Swaps in a nanobody against a polyketide synthase

Target, a polyketide synthase from Cyanophyceae (possibly a single domain): MLETIADKIDQECHTEEAIQAWLVSHLAQRLEVDPEEIDIQEPFESYNLESADALILLGRLENYLGREISPTLLWNYPNIEALAERLAEDAND

Starting nanobody, numbered sequentially along the chain: QVQLVESGGGMVQPGGSLRLSCAASGFTISDHAMSWVRRAPGKGPEWVSTIDPLSLRTSYADSVKGRFTISRDNAKNTLYLQMNSLKPEDTALYYCATYVLEHGRMRRHWGQGTQVTVSS

Predicted structure:
Amino acid sequence: MLETIADKIDQECHTEEAIQAWLVSHLAQRLEVDPEEIDIQEPFESYNLESADALILLGRLENYLGREISPTLLWNYPNIEALAERLAEDAND
Amino acid sequence: QVQLVESGGGMVQPGGSLRLSCAASGFTISDHAMSWVRRAPGKGPEWVSTIDPLSLRTSYADSVKGRFTISRDNAKNTLYLQMNSLKPEDTALYYCATYVLEHGRMRRHWGQGTQVTVSS
Repeated sequence: MLETIADKIDQECHTEEAIQAWLVSHLAQRLEVDPEEIDIQEPFESYNLESADALILLGRLENYLGREISPTLLWNYPNIEALAERLAEDAND
Repeated sequence: QVQLVESGGGMVQPGGSLRLSCAASGFTISDHAMSWVRRAPGKGPEWVSTIDPLSLRTSYADSVKGRFTISRDNAKNTLYLQMNSLKPEDTALYYCATYVLEHGRMRRHWGQGTQVTVSS
């Protein structure tokens, strides 16, 4: 089955920078703060989010990337900077 | 009602030390992740450090690792930041911060901040 050009472009559009921007935007929206107030090194646990909110955000991230994301990845990459870098590496490999 | 009051800032020479305090009222700090955030002149907020509710984990921005230590005293409901080996780049207004769920909404709370100035 031939892979379409659109499929390749979508994969390449998930750069580290794009994933970071996506995470900043969606976290800021949930916290109702200006995106400029989000620091990409700040650990996700500092936000005291309810488990339901965290699962919703994870699900939206999976839809954005078009793949499943193990929750154990968040243990090893607990902030936006680390997670986006790791996720971009997976897409390039 | 949630209130955070920072103190302990001041002017210090490079290489010096300061200890910041954040007195909390209206909630129990041992139930929340607590953070220090700083804002240098003309710059946006920069996350500095976080301590988890049970003090099992502490996290630090790369720029302060090994020099700053976050801690808390649950009996006094007070958060601390011990800052050692201070550099001019550490000059900023320092805030303690947390997010609290209030009436179904996540609300960020900050204090007024305490100024730290590192210069010769």

All structures and changes in binding described here are computed predictions, not laboratory measurements.

1. Leu101→Asn alters a CDR3 residue that rests against the target's Glu50. Introduced into the binder, the swap improves predicted affinity, and this variant becomes the parent, the design on which further swaps are made. Asn101 hydrogen-bonds to Glu50, and an amide probably suits that carboxylate better than a hydrocarbon does.

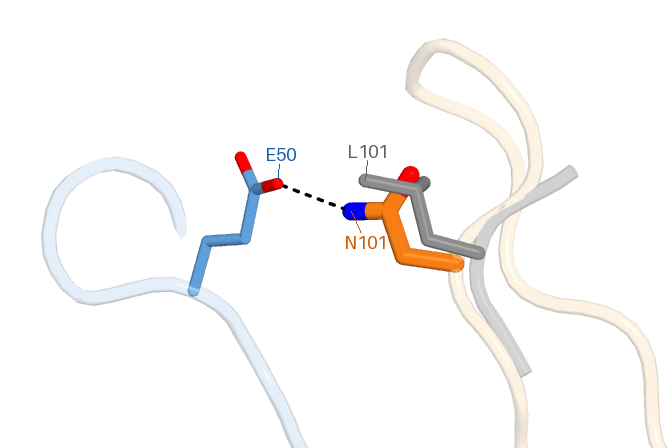
Leu101→Asn beside target Glu50, with the old side chain gray, the new one orange and the target blue. Throughout, dashed lines are the polar contacts of just the one model drawn; the text follows the consensus of the predictions, so the two can differ.

2. Tyr99→Asp replaces a CDR3 residue that lies against target Leu31 and Tyr47 and hydrogen-bonds through its backbone to target Asn48. The variant is predicted to engage the target far less strongly than the parent and is dropped. No reliable bound arrangement emerges, likely because a short, charged side chain cannot replace a ring on this hydrophobic patch.

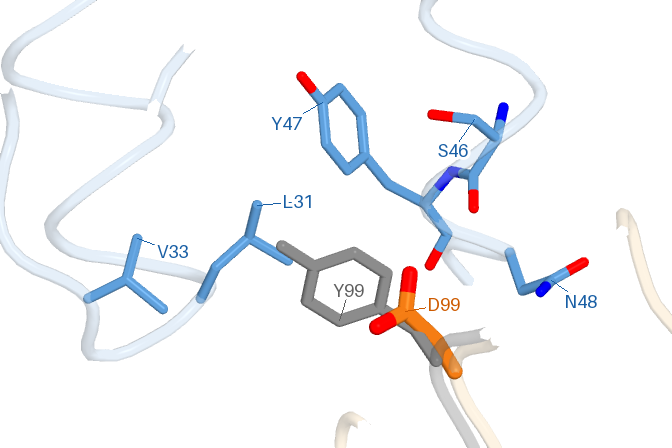
Tyr99→Asp laid onto the parent's pose, near target Leu31, Tyr47 and Asn48.

3. Leu56→Gly removes a CDR2 side chain with no consistent target contact. Of the two designs, the parent is by far the better predicted binder, so Leu56 stays. The variant cannot be placed on the target with confidence. Contacts do not explain this, though glycine may loosen the loop.

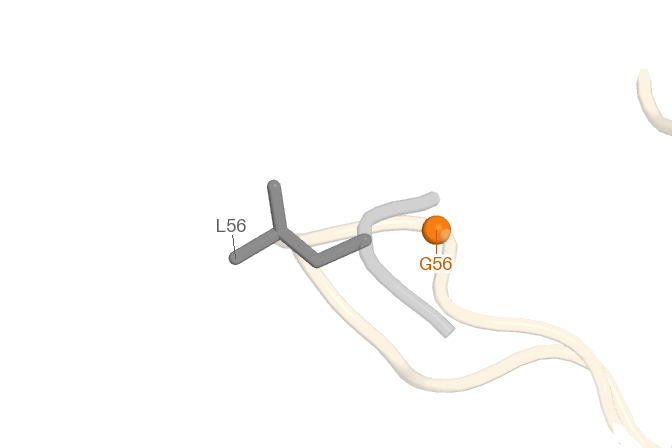
Leu56→Gly laid onto the parent's pose, with no target residue near enough to draw.

4. Tyr99→Phe + Arg108→Gln takes the hydroxyl off the ring beside target Leu31 and Tyr47 and removes a CDR3 charge paired with target Glu37. Together the swaps severely compromise predicted affinity, and neither is kept. The binding geometry becomes uncertain, and either the hydroxyl or the charge, or both, could be missed.

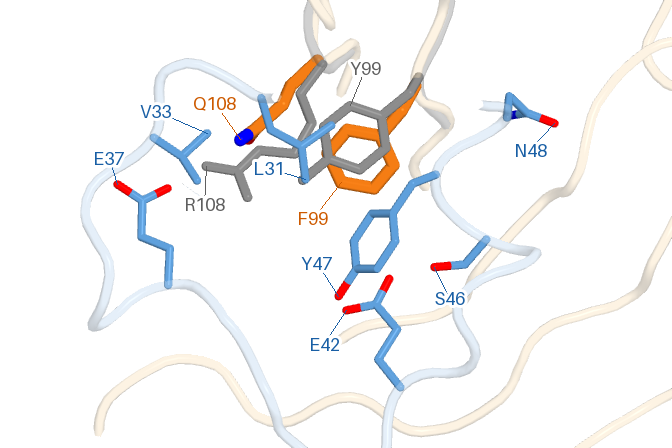
Tyr99→Phe + Arg108→Gln laid onto the parent's pose, near target Leu31, Glu37, Glu42 and Tyr47.

5. Tyr99→Trp + Met106→Ile changes the same ring and a CDR3 methionine touching target Leu31 and Asn48. The variant is modelled to engage the target more strongly than the parent and takes its place. Trp99 keeps the tyrosine's contacts and adds target Val33, Ile106 meets target Arg30, Leu31 and Leu49, and binder Arg108 loses its salt bridge to Glu37. Wider coverage of the hydrophobic patch plausibly helps, though neither swap is tested alone.

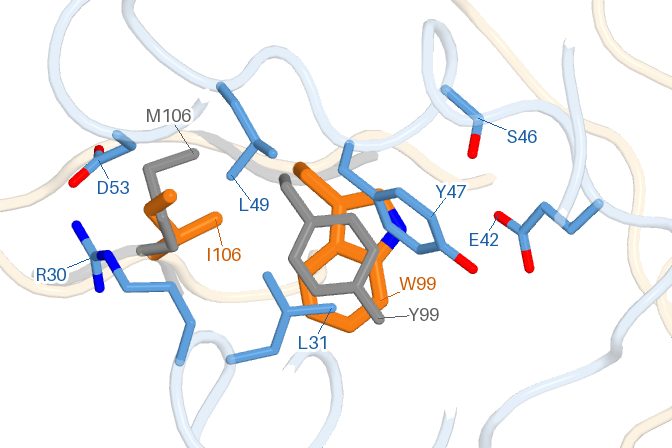
Tyr99→Trp + Met106→Ile with target Arg30, Leu31, Tyr47 and Leu49.

6. Ser35→Gly + Ser55→Asp alters a CDR1 serine that grazes target Glu42 and Ser46 and a CDR2 serine without a lasting contact. The parent is expected to be much the better binder and is retained. The variant settles into no dependable pose. Added flexibility or another negative charge against an acidic target could be responsible.

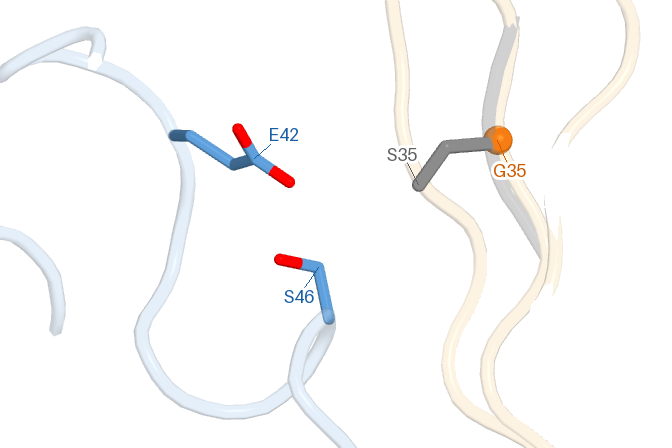
Ser35→Gly laid onto the parent's pose, beside target Glu42 and Ser46.

7. Ser55→Gly + Ile106→Met trims that same CDR2 serine and restores methionine where isoleucine touches target Arg30, Leu31 and Leu49. The pair improves computed affinity and defines the new parent. Gly55 makes no regular contact, Met106 lies against target Leu31, Asn48 and Leu49, and binder Ala33 shifts from target Ser46 to Glu45. Glycine may ease a turn, or pliable methionine may fit better, but their effects cannot be separated.

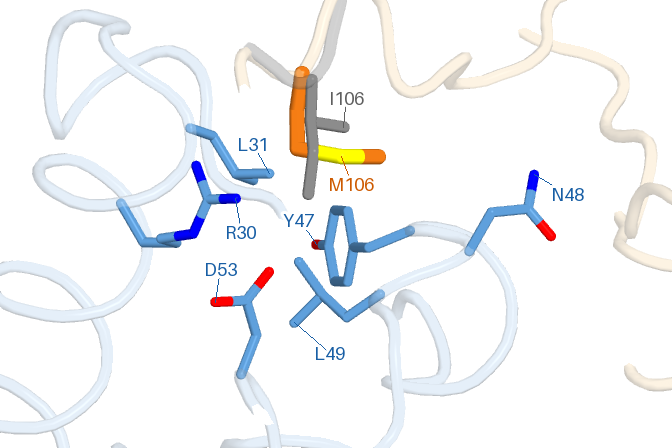
Ile106→Met with target Arg30, Leu31, Asn48 and Leu49.

8. Asp52→Tyr + Met106→Phe replaces a CDR2 acid close to the like charge of target Glu45, along with the methionine on target Leu31, Asn48 and Leu49. The variant is predicted to bind far more weakly than the parent and is set aside. Tyr52 touches target Pro43 and Glu45, while Phe106 trades Asn48 for target Arg30. Binder Ala33 loses Glu45 and binder Thr50 loses Pro43, suggesting that added bulk displaces neighbors.

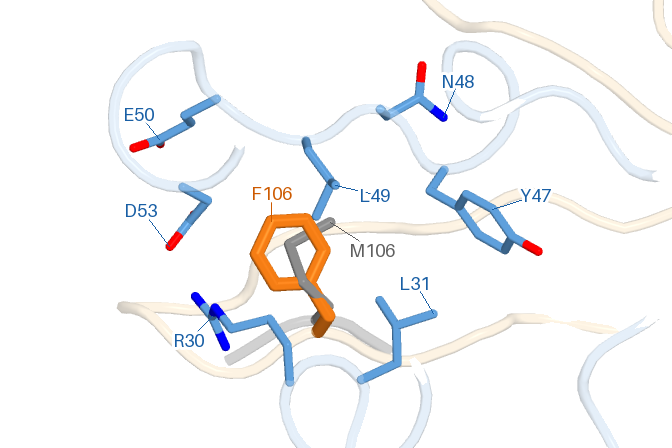
Met106→Phe with target Arg30, Leu31, Asn48 and Leu49.

9. Gly104→Tyr + Met106→Trp changes that methionine and a CDR3 glycine whose backbone hydrogen-bonds to target Arg30. Of the two designs, the better predicted binder is the parent, by a wide margin, and it stays. Trp106 keeps the methionine's partners and adds target Glu50, but Tyr104 holds no contact and binder Asn101 loses its bond to Glu50. Large rings may distort the loop at the cost of both hydrogen bonds.

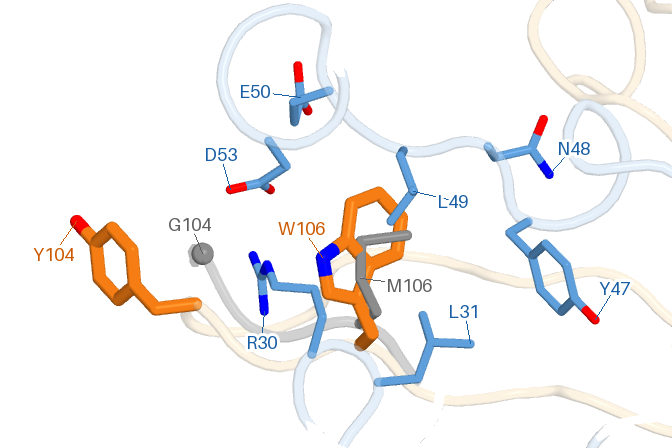
Gly104→Tyr + Met106→Trp with target Arg30, Leu31, Leu49 and Glu50.

10. Thr50→Asn alters a CDR2 residue seated against target Pro43 and Ser46. Predicted affinity is roughly conserved, and the parent is kept. Asn50 touches the same pair, so another small polar residue appears acceptable. Target Glu45 loses both its contact with binder Ala33 and its closeness to binder Asp52, changes that may offset each other.

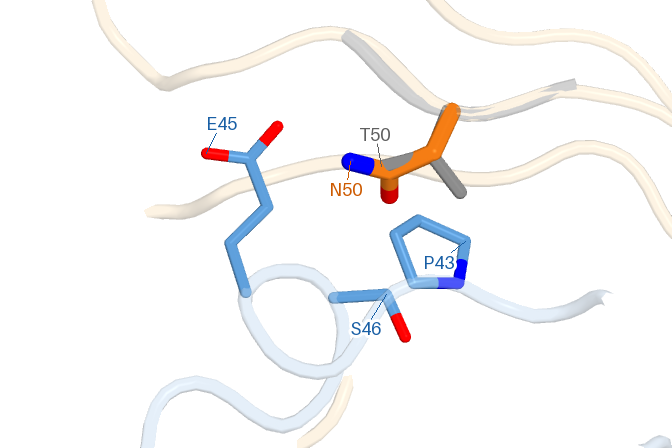
Thr50→Asn with target Pro43, Glu45 and Ser46.

11. Arg57→Tyr + Arg105→Asn replaces a CDR2 arginine lying on target Trp75 and a CDR3 arginine salt-bridged to target Glu32. The variant is expected to engage the target less strongly than the parent and is not carried forward. Tyr57 finds no stable partner, and Asn105 only brushes Glu32. Either lost interaction could matter, as could the reduced positive charge.

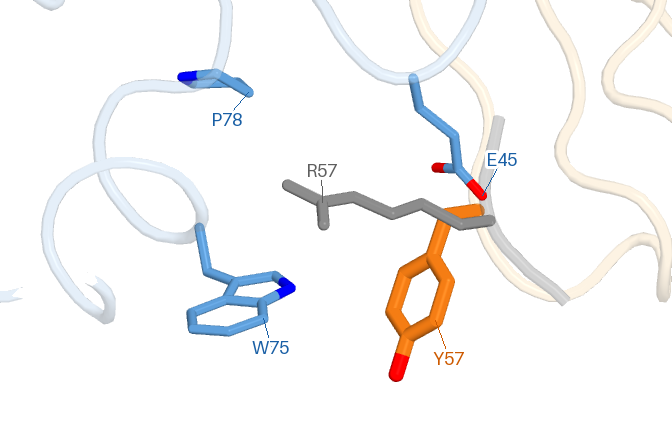
Arg57→Tyr with target Glu45, Trp75 and Pro78.

12. Ala33→Val enlarges a CDR1 residue that touches target Glu45 and makes a backbone hydrogen bond to target Asn48. Between parent and variant, the prediction favors the parent, so alanine remains. Val33 keeps both interactions and also presses against target Ser46 and Asn48, while binder Asp52 is no longer near Glu45. These contacts do not explain the loss, but a branched side chain may crowd a tight site.

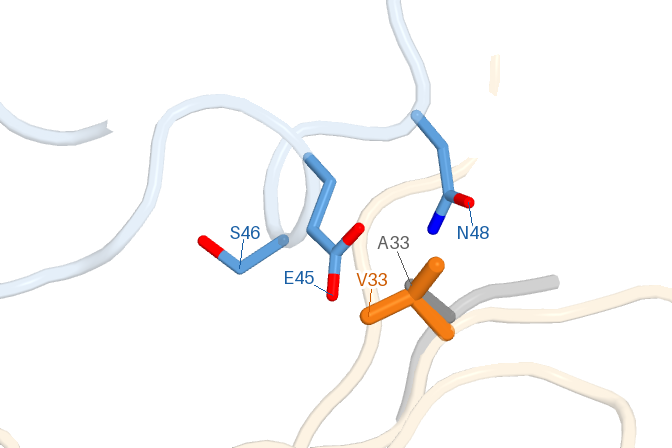
Ala33→Val with target Glu45, Ser46 and Asn48.

13. His32→Tyr + Ala33→Tyr changes that alanine and its CDR1 neighbor, which leans on target Asn48. The swaps compromise modelled affinity and are discarded. Tyr32 still meets Asn48, and Tyr33 keeps the backbone bond, contacts target Glu45, Ser46 and Asn48, and hydrogen-bonds to Glu45. Limited room at binder position 33 is again plausible, though Tyr32 may contribute.

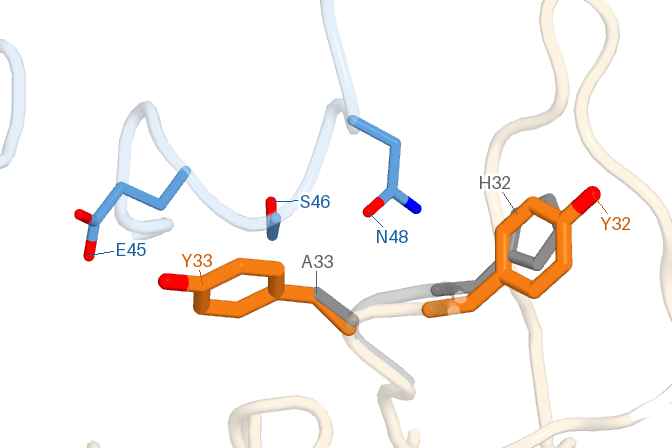
His32→Tyr + Ala33→Tyr with target Glu45, Ser46 and Asn48.

14. Asp52→Tyr + Asn101→His replaces the acid near target Glu45 and the amide bonded to target Glu50. The variant is computed to bind less strongly than the parent, which stands. Tyr52 touches target Pro43 and Glu45, while His101 rests on Glu50 and bonds instead to the backbone of target Asn48. Binder Thr50 loses Pro43 and binder Gly104 loses its bond to target Arg30, so both loops may be seated less well.

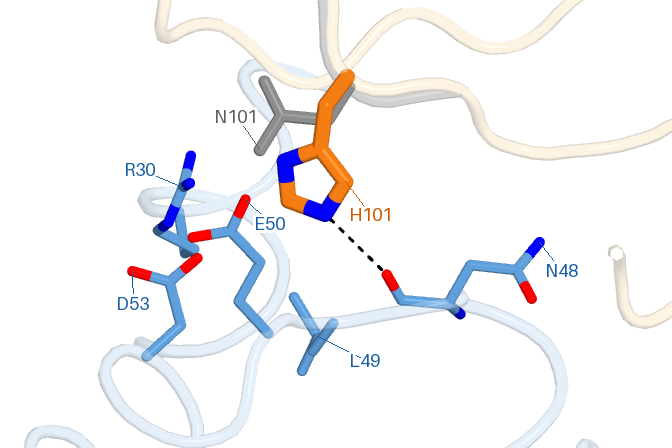
Asn101→His with target Arg30, Asn48 and Glu50.

15. Ala33→Asn + Arg105→Asn alters the alanine beside target Glu45 and Asn48 and the arginine paired with target Glu32. Of the two designs, the parent is predicted to bind far better and is retained. Asn33 adds hydrogen bonds to Asn48 and the Glu45 backbone, but Asn105 scarcely reaches Glu32 and binder Asn101 loses its bond to target Glu50. The new bonds probably cannot repay those losses and any crowding.

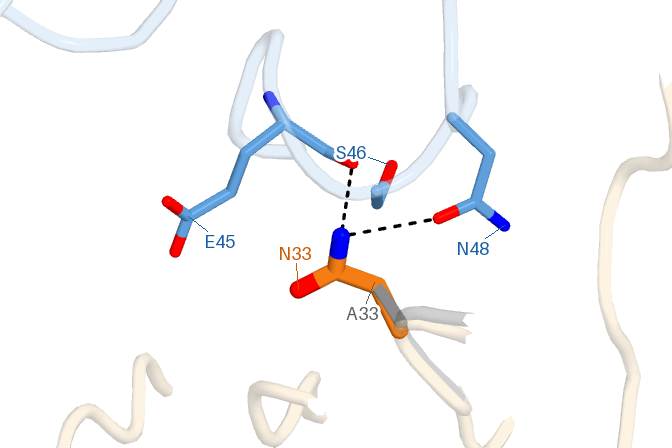
Ala33→Asn with target Glu45, Ser46 and Asn48.

16. Asp52→Pro + Asn101→Glu removes the acid near target Glu45 and puts one in place of the amide bonded to target Glu50. The pair lowers predicted affinity and is not adopted. Pro52 touches Glu45, Glu101 sits close to Glu50, and binder Gly104 loses its bond to target Arg30. Repulsion between the glutamates is a likely cause, although proline may also strain CDR2.

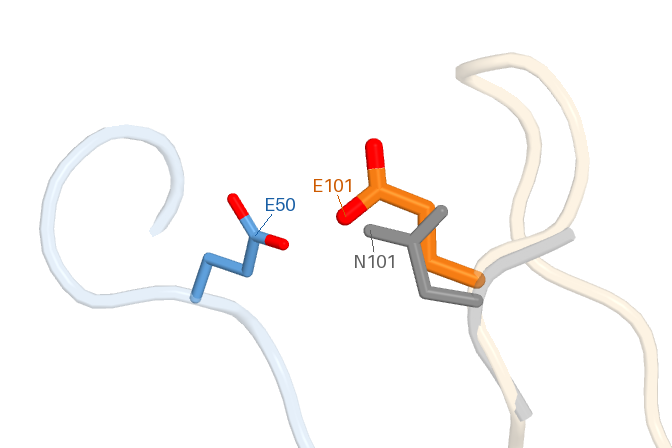
Asn101→Glu beside target Glu50.

The best design overall is variant 7, which carries Ser55→Gly + Tyr99→Trp + Leu101→Asn. It has a confidently modelled interface and is predicted to bind far better than the starting nanobody.

Its sequence: QVQLVESGGGMVQPGGSLRLSCAASGFTISDHAMSWVRRAPGKGPEWVSTIDPLGLRTSYADSVKGRFTISRDNAKNTLYLQMNSLKPEDTALYYCATWVNEHGRMRRHWGQGTQVTVSS

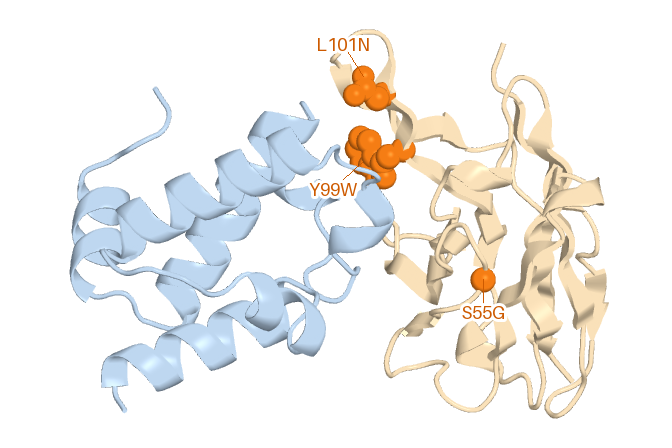
The whole complex, with the target pale blue, the binder pale orange and the side chains that differ from the start as orange spheres.

The predictions favor a binder whose CDR3 covers the target's hydrophobic patch at Leu31, Val33, Tyr47 and Leu49, using a large aromatic at position 99 and a flexible nonpolar side chain at 106. Position 101 is best served by a neutral hydrogen-bond donor for target Glu50, and asparagine there is the only gain traced to a single swap. Around the patch, binder Gly104 bonds to target Arg30, and binder Arg105 and Arg108 pair with target Glu32 and Glu42.

Target Asn48 is held by hydrogen bonds from the binder's Thr98 and the backbones of its Ala33 and Trp99, with a small side chain preferred at 33. The binder's framework Trp47 covers target Asp39 and Gln41 to Pro43, threonine or asparagine at binder position 50 meets target Pro43 and Ser46, and binder Arg57 lies on target Trp75.

The predictions disfavor aspartate at binder position 99, glycine at 56 and extra bulk at 33. On the less certain evidence of paired swaps, they also disfavor an acid at 101, rings at 52, 104 or 106, and loss of the interface arginines. Extra contacts alone do not make a better predicted binder, especially when they displace existing hydrogen bonds.